Student: How does a binder grip a site made of an exposed strand edge beside a helix, with lysines and arginines all around? The target is large ribosomal subunit protein uL22 from Gammaproteobacteria, and the design is a minibinder.

Target: MIICASAKNIRMSGQKIVPVLNVIRNMHVEKAVDILTFSGKKSAFLIMKLLKSVISNAEHNNGIDIDNLFVYRTYVTNGSSLKRFKVRAKGRSNRMLKRSCHIYIELKEKQ

Starting binder: MRVRAFRDEDGNPIFILQYIDEEGNPRAEMYVFDEDEVDVDEEDEDESEEVKERKRKLKRIFKEYGLYDIFKKYFPNN

Folding the sequences together gives this model.
């Protein structure tokens, strides 16, 4: 059974998110949640909330033993980039292209 | 289907949809509505349409599952 969590159109660079995902990869979900909770980063907060939600869903619906869940796979894909055309034509508006990404986390039962 | 709703540190609405997919696997999908995602430039149709579509999708899901009161709490004008 693969437990999937995703967050779409997160307004952060994937480069800021990948290190957070790398830290929790192959980690038991309870430990991953603890690390994310104490991190204090905005990206860690979002990932923590997403992770808690999917764990709750798996436990509630399938009775899955949380002690056996670990972060199996994490990855980030590019989302749509939002172009910003400032009416006032400040040069920085062209360089302020807001990036977005999609975060994917897969959990597995270890048996 | 279950919906978790809360706000981040900046007050942006966040929704997490919890469901079981067609293969029987638990899933959670997070949607964040960031005011910075919508450009103050009123001529940016792509940004506005993307946000509108995500709100529309959530509105439909919330109505379908009888959770529209939660949606209205975060988007009272929709």
């Amino acid at each position: 059974m693969i437990i999937c969590a995703s967050a779409k159109n997160i307004r952060m660079s994937g480069q800021k998110i990948v290190p957070v995902l790398n830290v929790i990869r192959n980690m038991h979900v309870e430990k991953a949640v603890d690390i994310l909770t104490f991190s204090g980063k905005k990206s860690a907060f979002l990932i923590m909330k997403l992770l808690k939600s999917v764990i709750s869903n798996a436990e509630h619906n399938n009775g899955i033993d949380i002690d056996n869940l670990f972060v199996y796979r994490t990855y980030v894909t590019n989302g749509s980039s939002l172009k910003r055309f400032k009416v006032r034509a400040k040069g920085r508006s062209n360089r302020m292209l807001k990036r977005s990404c999609h975060i994917y986390i897969e959990l597995k039962e270890k048996q | 289907m279950r919906v978790r709703a809360f706000r981040d540190e900046d007050g942006n609405p966040i929704f997490i949809l919890q469901y079981i997919d067609e293969e029987g696997n638990p899933r959670a999908e997070m949607y964040v509505f960031d005011e910075d995602e919508v450009d103050v430039d009123e001529e940016d149709e792509d940004e506005s349409e993307e946000v509108k579509e995500r709100k529309r999708k959530l509105k439909r899901i919330f109505k379908e599952y009888g959770l529209y009161d939660i949606f209205k709490k975060y988007f009272p004008n929709n």

Tutor: Such a site offers backbone hydrogen bonds, nonpolar packing and charge pairing. Every structure here, and every gain, loss or tie, is computed rather than measured. Each variant is built on and compared with the reference, the best design so far.

Student: Take Y19R+E37D. The binder's Tyr19 backbone hydrogen-bonds to target Asn57, and its Glu37 rests against target Arg11.

Tutor: The pair is expected to reduce affinity. Arg19 keeps the backbone bond, and binder Asp37 and Asp34 form salt bridges with Arg11, but binder Pro26 loses target Met1. Neither substitution can be blamed individually.

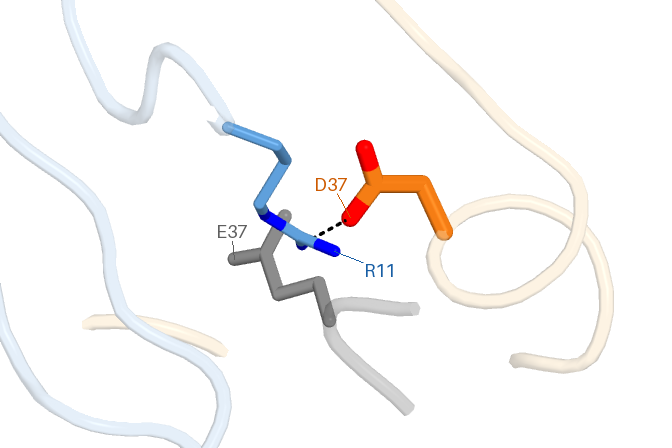
E37D beside target Arg11, with the old side chain gray, the new one orange and target residues blue. Each close-up shows one of several predicted models, with close polar atoms joined by dashes; the description keeps to bonds found in a majority of the models.

Student: A28L? The binder's Ala28 pairs its backbone with target Cys4 and Ser6 and packs against target Val54.

Tutor: It comes out behind in the prediction, with no reliable pose. Leucine may be too bulky between the paired strand and the target helix.

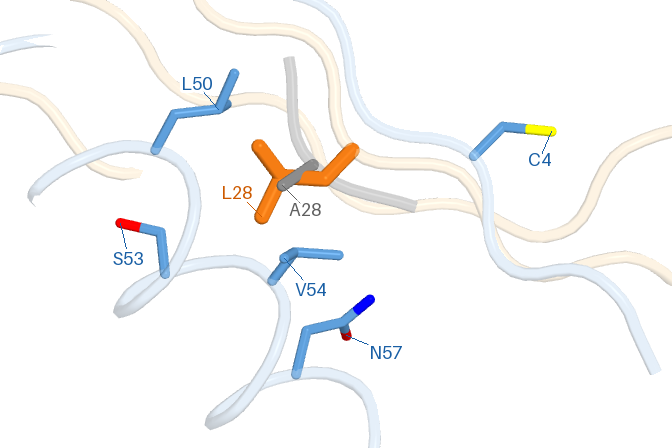
A28L among target Cys4, Leu50, Ser53, Val54 and Asn57.

Student: D8S+Y19E+R27M? Binder Asp8 grazes target Lys42 and Phe45. Tyr19 and Arg27 both bond to target Asn57 through their backbones, and Arg27 leans on target Cys4.

Tutor: Predicted affinity drops sharply. The binder cannot be placed with confidence, so the cause remains unclear.

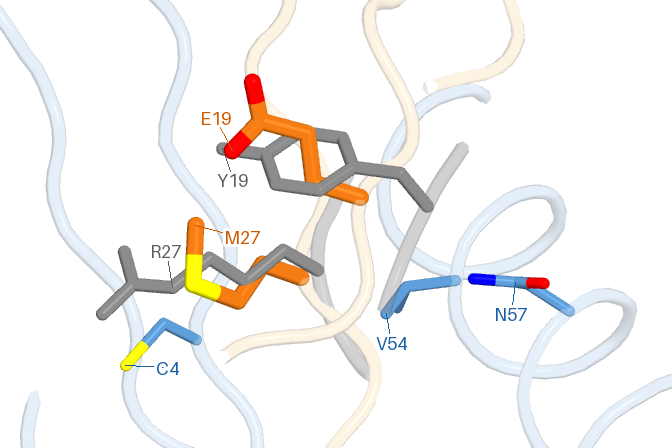
R27M and Y19E with target Cys4, Val54 and Asn57.

Student: E29L? The binder's Glu29 only brushes target Ser6.

Tutor: That is expected to reduce affinity. Leu29 packs against target Ser6 and Lys8, but the pose shifts and binder Glu50 loses its hydrogen bond to target Ser80. The added packing apparently does not repay the displacement.

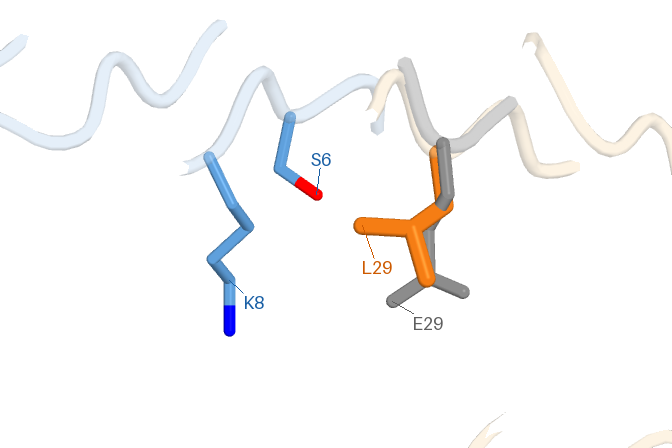
E29L beside target Ser6 and Lys8.

Student: D44V, at a binder loop position without lasting target contact?

Tutor: The prediction is essentially unchanged. Valine finds no partner either.

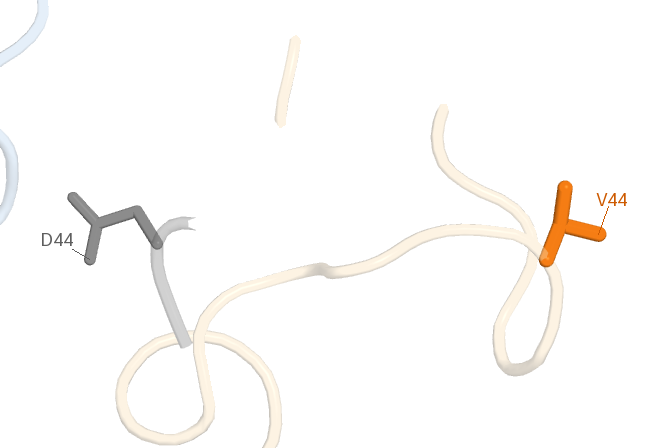
D44V, with no target residue close enough to draw.

Student: A28E, replacing the binder alanine that lies against target Val54?

Tutor: It comes out behind, without a dependable pose. Glutamate would probably crowd the spot and bury a charge.

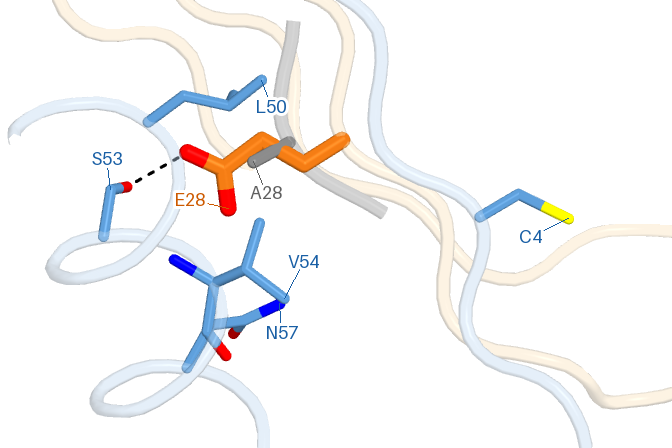
A28E among target Cys4, Leu50, Ser53, Val54 and Asn57.

Student: Y19K+A28G+D44N? That alters the binder's contacts with target Asn57 and Val54, plus the free loop position.

Tutor: A large loss of affinity is expected, and the pose is uncertain. Glycine removes the packing methyl and could loosen the strand, though the other substitutions may contribute. The starting design remains the reference.

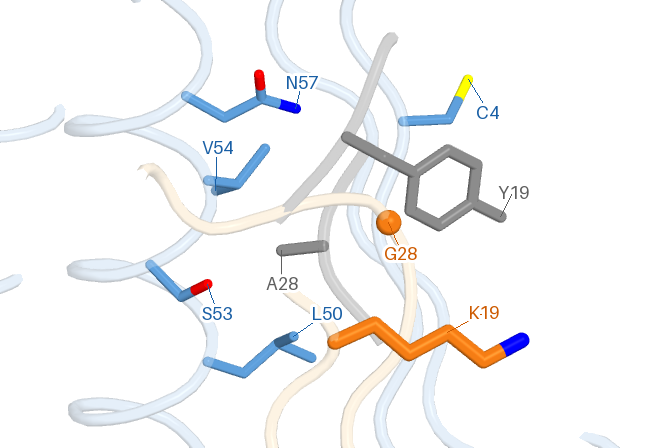
A28G and Y19K with target Cys4, Leu50, Ser53, Val54 and Asn57.

Student: Q18E+R27Y+V38I? Binder Gln18 hydrogen-bonds to target Ser53 and packs there and on Asn57. Arg27 touches target Cys4 and Asn57, while Val38 has no steady partner.

Tutor: The prediction is about level. Tyr27 adds a hydrogen bond to target Ser6, while Glu18 loses the bond to Ser53's backbone, which needs a donor. Gains and losses may cancel.

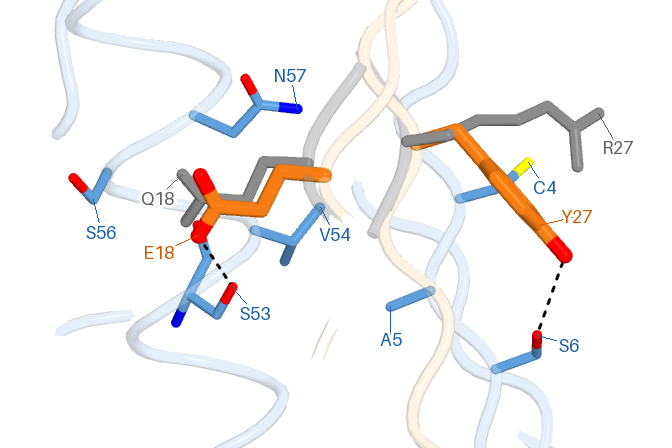
R27Y and Q18E with target Cys4, Ser6, Ser53 and Asn57.

Student: M1Q+E47Y? Binder Met1 has no regular contact, and Glu47 skims target Lys83 and Arg84.

Tutor: Expected affinity hardly moves, so neither is kept. Tyr47 packs against Arg84 and binder Val51 reaches target Leu82, without evident net benefit.

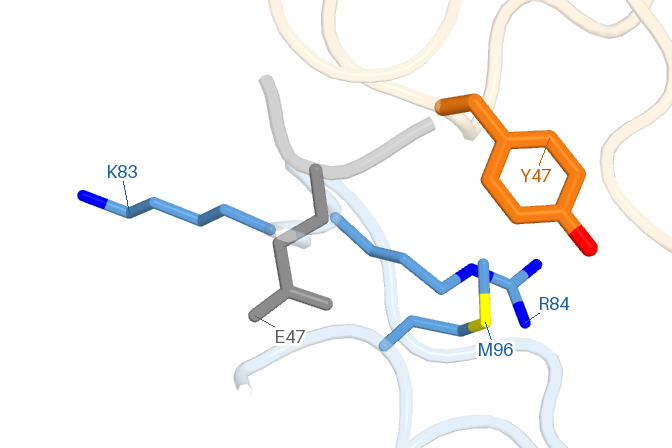
E47Y near target Lys83, Arg84 and Met96.

Student: E37D+L67K? Binder Glu37 rests on target Arg11, and Leu67 makes no lasting contact.

Tutor: This is expected to enhance affinity and becomes the reference. Asp37 forms a salt bridge with Arg11 and a hydrogen bond with target Asn9, while binder Val32 pairs its backbone with target Lys8. The shorter acid may help extend the strand pairing. Yet it came out behind alongside Y19R, and Lys67, though still without contact, may share the credit.

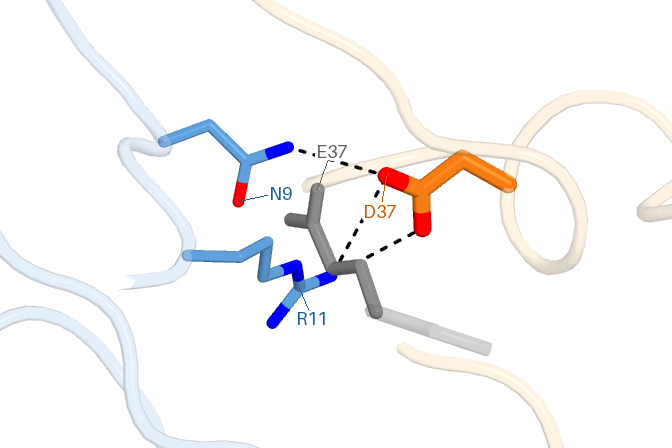
E37D with target Asn9 and Arg11.

Student: D34E+R54Y? Binder Asp34 now forms salt bridges with target Arg11 and Lys98, and Arg54 lightly touches target Lys8, Asn9 and His102.

Tutor: The pair falls behind in the prediction. Glu34 merely packs on Arg11, Tyr54 meets Asn9, and binder Val32 loses its backbone bonds to Lys8 and Asn9. The longer acid may misplace its charge, but its effect is not isolated.

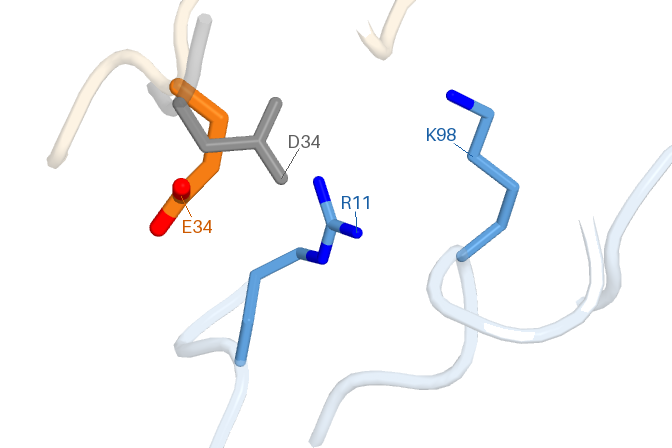
D34E with target Arg11 and Lys98.

Student: R54F alone, replacing that same lightly touching arginine?

Tutor: It is expected to reduce affinity. The pose shifts and Phe54 finds no stable contact. Binder Val32 loses the same bonds, and Asp37 lets go of target Asn9. In this setting, the swap seems to unsettle that end of the strand.

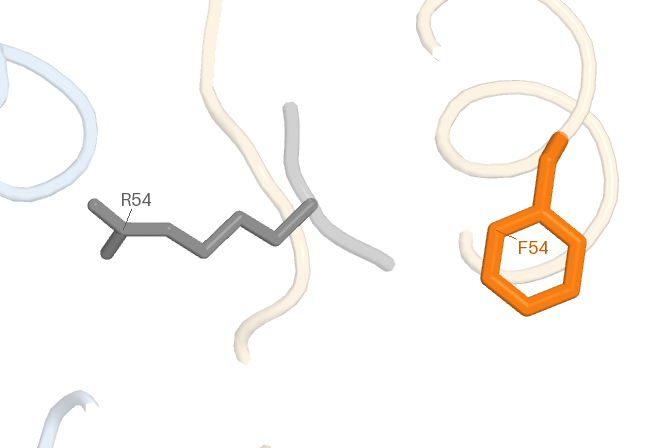
R54F, with no target residue near enough to show.

Student: Q18T+R27Q? Binder Gln18 packs on target Ser53 and Asn57 and bonds to Ser53's backbone. Arg27 still touches target Cys4 and Asn57.

Tutor: It roughly ties in the prediction. Thr18 keeps the packing without the bond, and Gln27 keeps arginine's contacts. Both positions appear fairly tolerant.

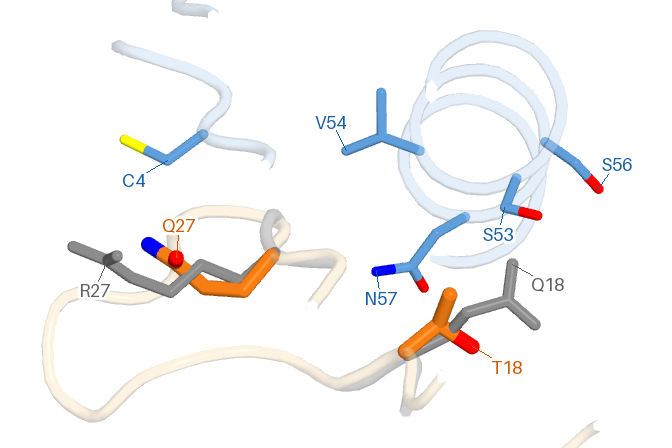
Q18T and R27Q with target Cys4, Ser53 and Asn57.

Student: E47Y by itself? In this reference, binder Glu47 just grazes target Leu82.

Tutor: It comes out ahead in the prediction and is carried forward. Tyr47 packs against target Lys83 and Arg84 and hydrogen-bonds to target Lys98. Its ring can lie along their long side chains while its hydroxyl bonds. The earlier tie included M1Q and lacked E37D+L67K, so the benefit probably depends on context.

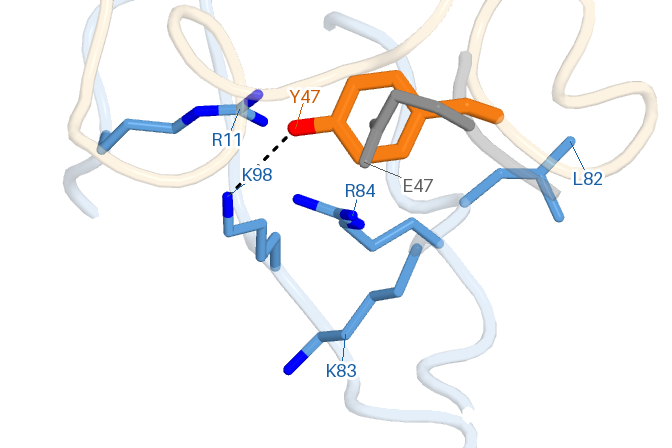
E47Y among target Arg11, Leu82, Lys83, Arg84 and Lys98.

Student: F6W+D10R+D46T? Binder Phe6 packs on target Lys49, Asp10 forms a salt bridge with target Lys42, and Asp46 lies against target Phe85.

Tutor: Together they are expected to reduce affinity greatly. Trp6 stays on Lys49 and Thr46 touches target Arg84, but Arg10 loses the salt bridge, and binder Val32 unpairs from target Lys8. Reversing a charge beside Lys42 is a plausible cause, though not separately tested.

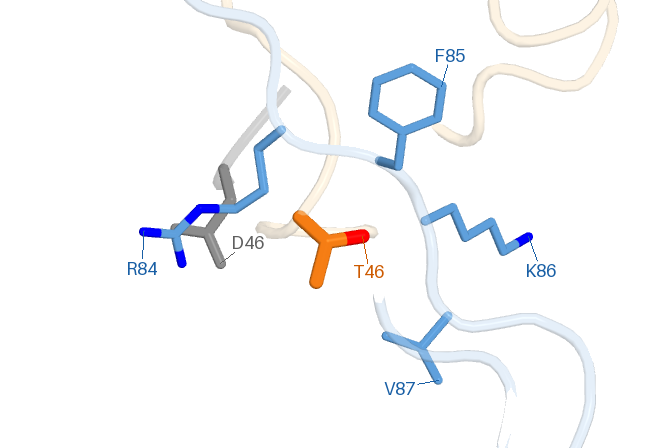
D46T near target Arg84, Phe85, Lys86 and Val87.

Student: I16M+F33M+D36Y? Binder Ile16 packs on target Ser53, Phe33 brushes target Asn9, and Asp36 pairs its charge with target Lys98.

Tutor: This lands far behind in the prediction. Met16 adds target Leu50 and Tyr36 finds target Phe85, but Asp36's salt bridge and binder Gln18's packing disappear. Met33 still only brushes Asn9. Losing another acid may matter, as might disturbing the binder's own fold.

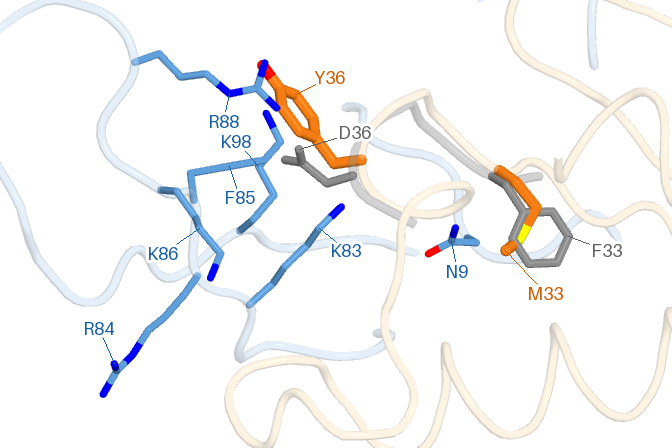
D36Y and F33M with target Asn9, Phe85 and Lys98.

Student: E43D, in a binder loop with no steady hold on the target?

Tutor: No appreciable change is predicted. Aspartate keeps the charge and likewise stays unengaged.

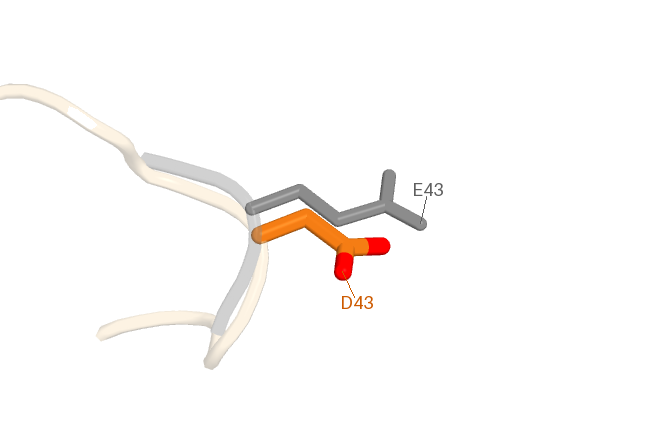
E43D, with no target residue within drawing range.

Student: E23D+R54F+Y65N? Binder Glu23 and Tyr65 lack steady contacts, and Arg54 skims target Lys8, Asn9 and His102.

Tutor: The combination is expected to enhance affinity and becomes the reference. Phe54 now packs against Lys8, Asn9 and His102, and binder Ser48 and Glu50 hydrogen-bond to target Ser80. Asp23 and Asn65 remain unengaged. Since R54F alone came out behind, these companions or the retained Tyr47 may help seat the ring.

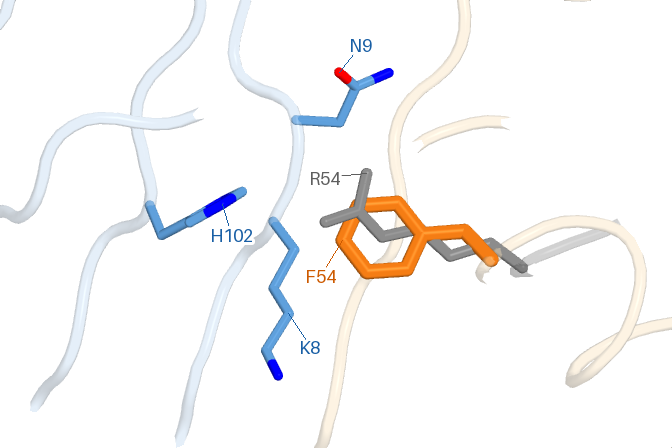
R54F with target Lys8, Asn9 and His102.

Student: Which design is best overall?

Tutor: That one, carrying E23D+E37D+E47Y+R54F+Y65N+L67K. It comes out far ahead of the start in the prediction, with a confidently modelled interface, although Tyr47 now rests on target Leu82.

Final binder: MRVRAFRDEDGNPIFILQYIDEDGNPRAEMYVFDEDDVDVDEEDEDYSEEVKEFKRKLKRIFKENGKYDIFKKYFPNN

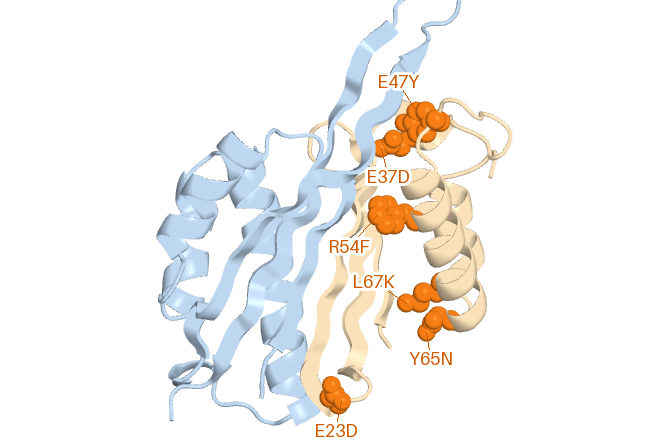
The final complex, with target pale blue, binder pale orange and side chains that differ from the start as orange spheres.

Student: What does this target want from a binder?

Tutor: The predictions favor a binder strand whose Pro26, Ala28, Met30 and Val32 pair with the target backbone from Cys4 to Lys8. Alanine suits position 28, while Pro26 and Met30 supply nonpolar packing against the target helix, joined by Phe6 and Ile16.

They also favor short acids facing the target's positive charges: Asp8 and Asp10 at Lys42, and Asp34, Asp36 and Asp37 around Arg11 and Lys98. Binder Ser48 and Glu50 provide hydrogen bonds to target Ser80, and aromatic rings at binder positions 47 and 54 suit the right background.

What they disfavor is bulk or charge at binder position 28, combinations that sacrifice the salt bridges, and new packing that displaces the paired strand.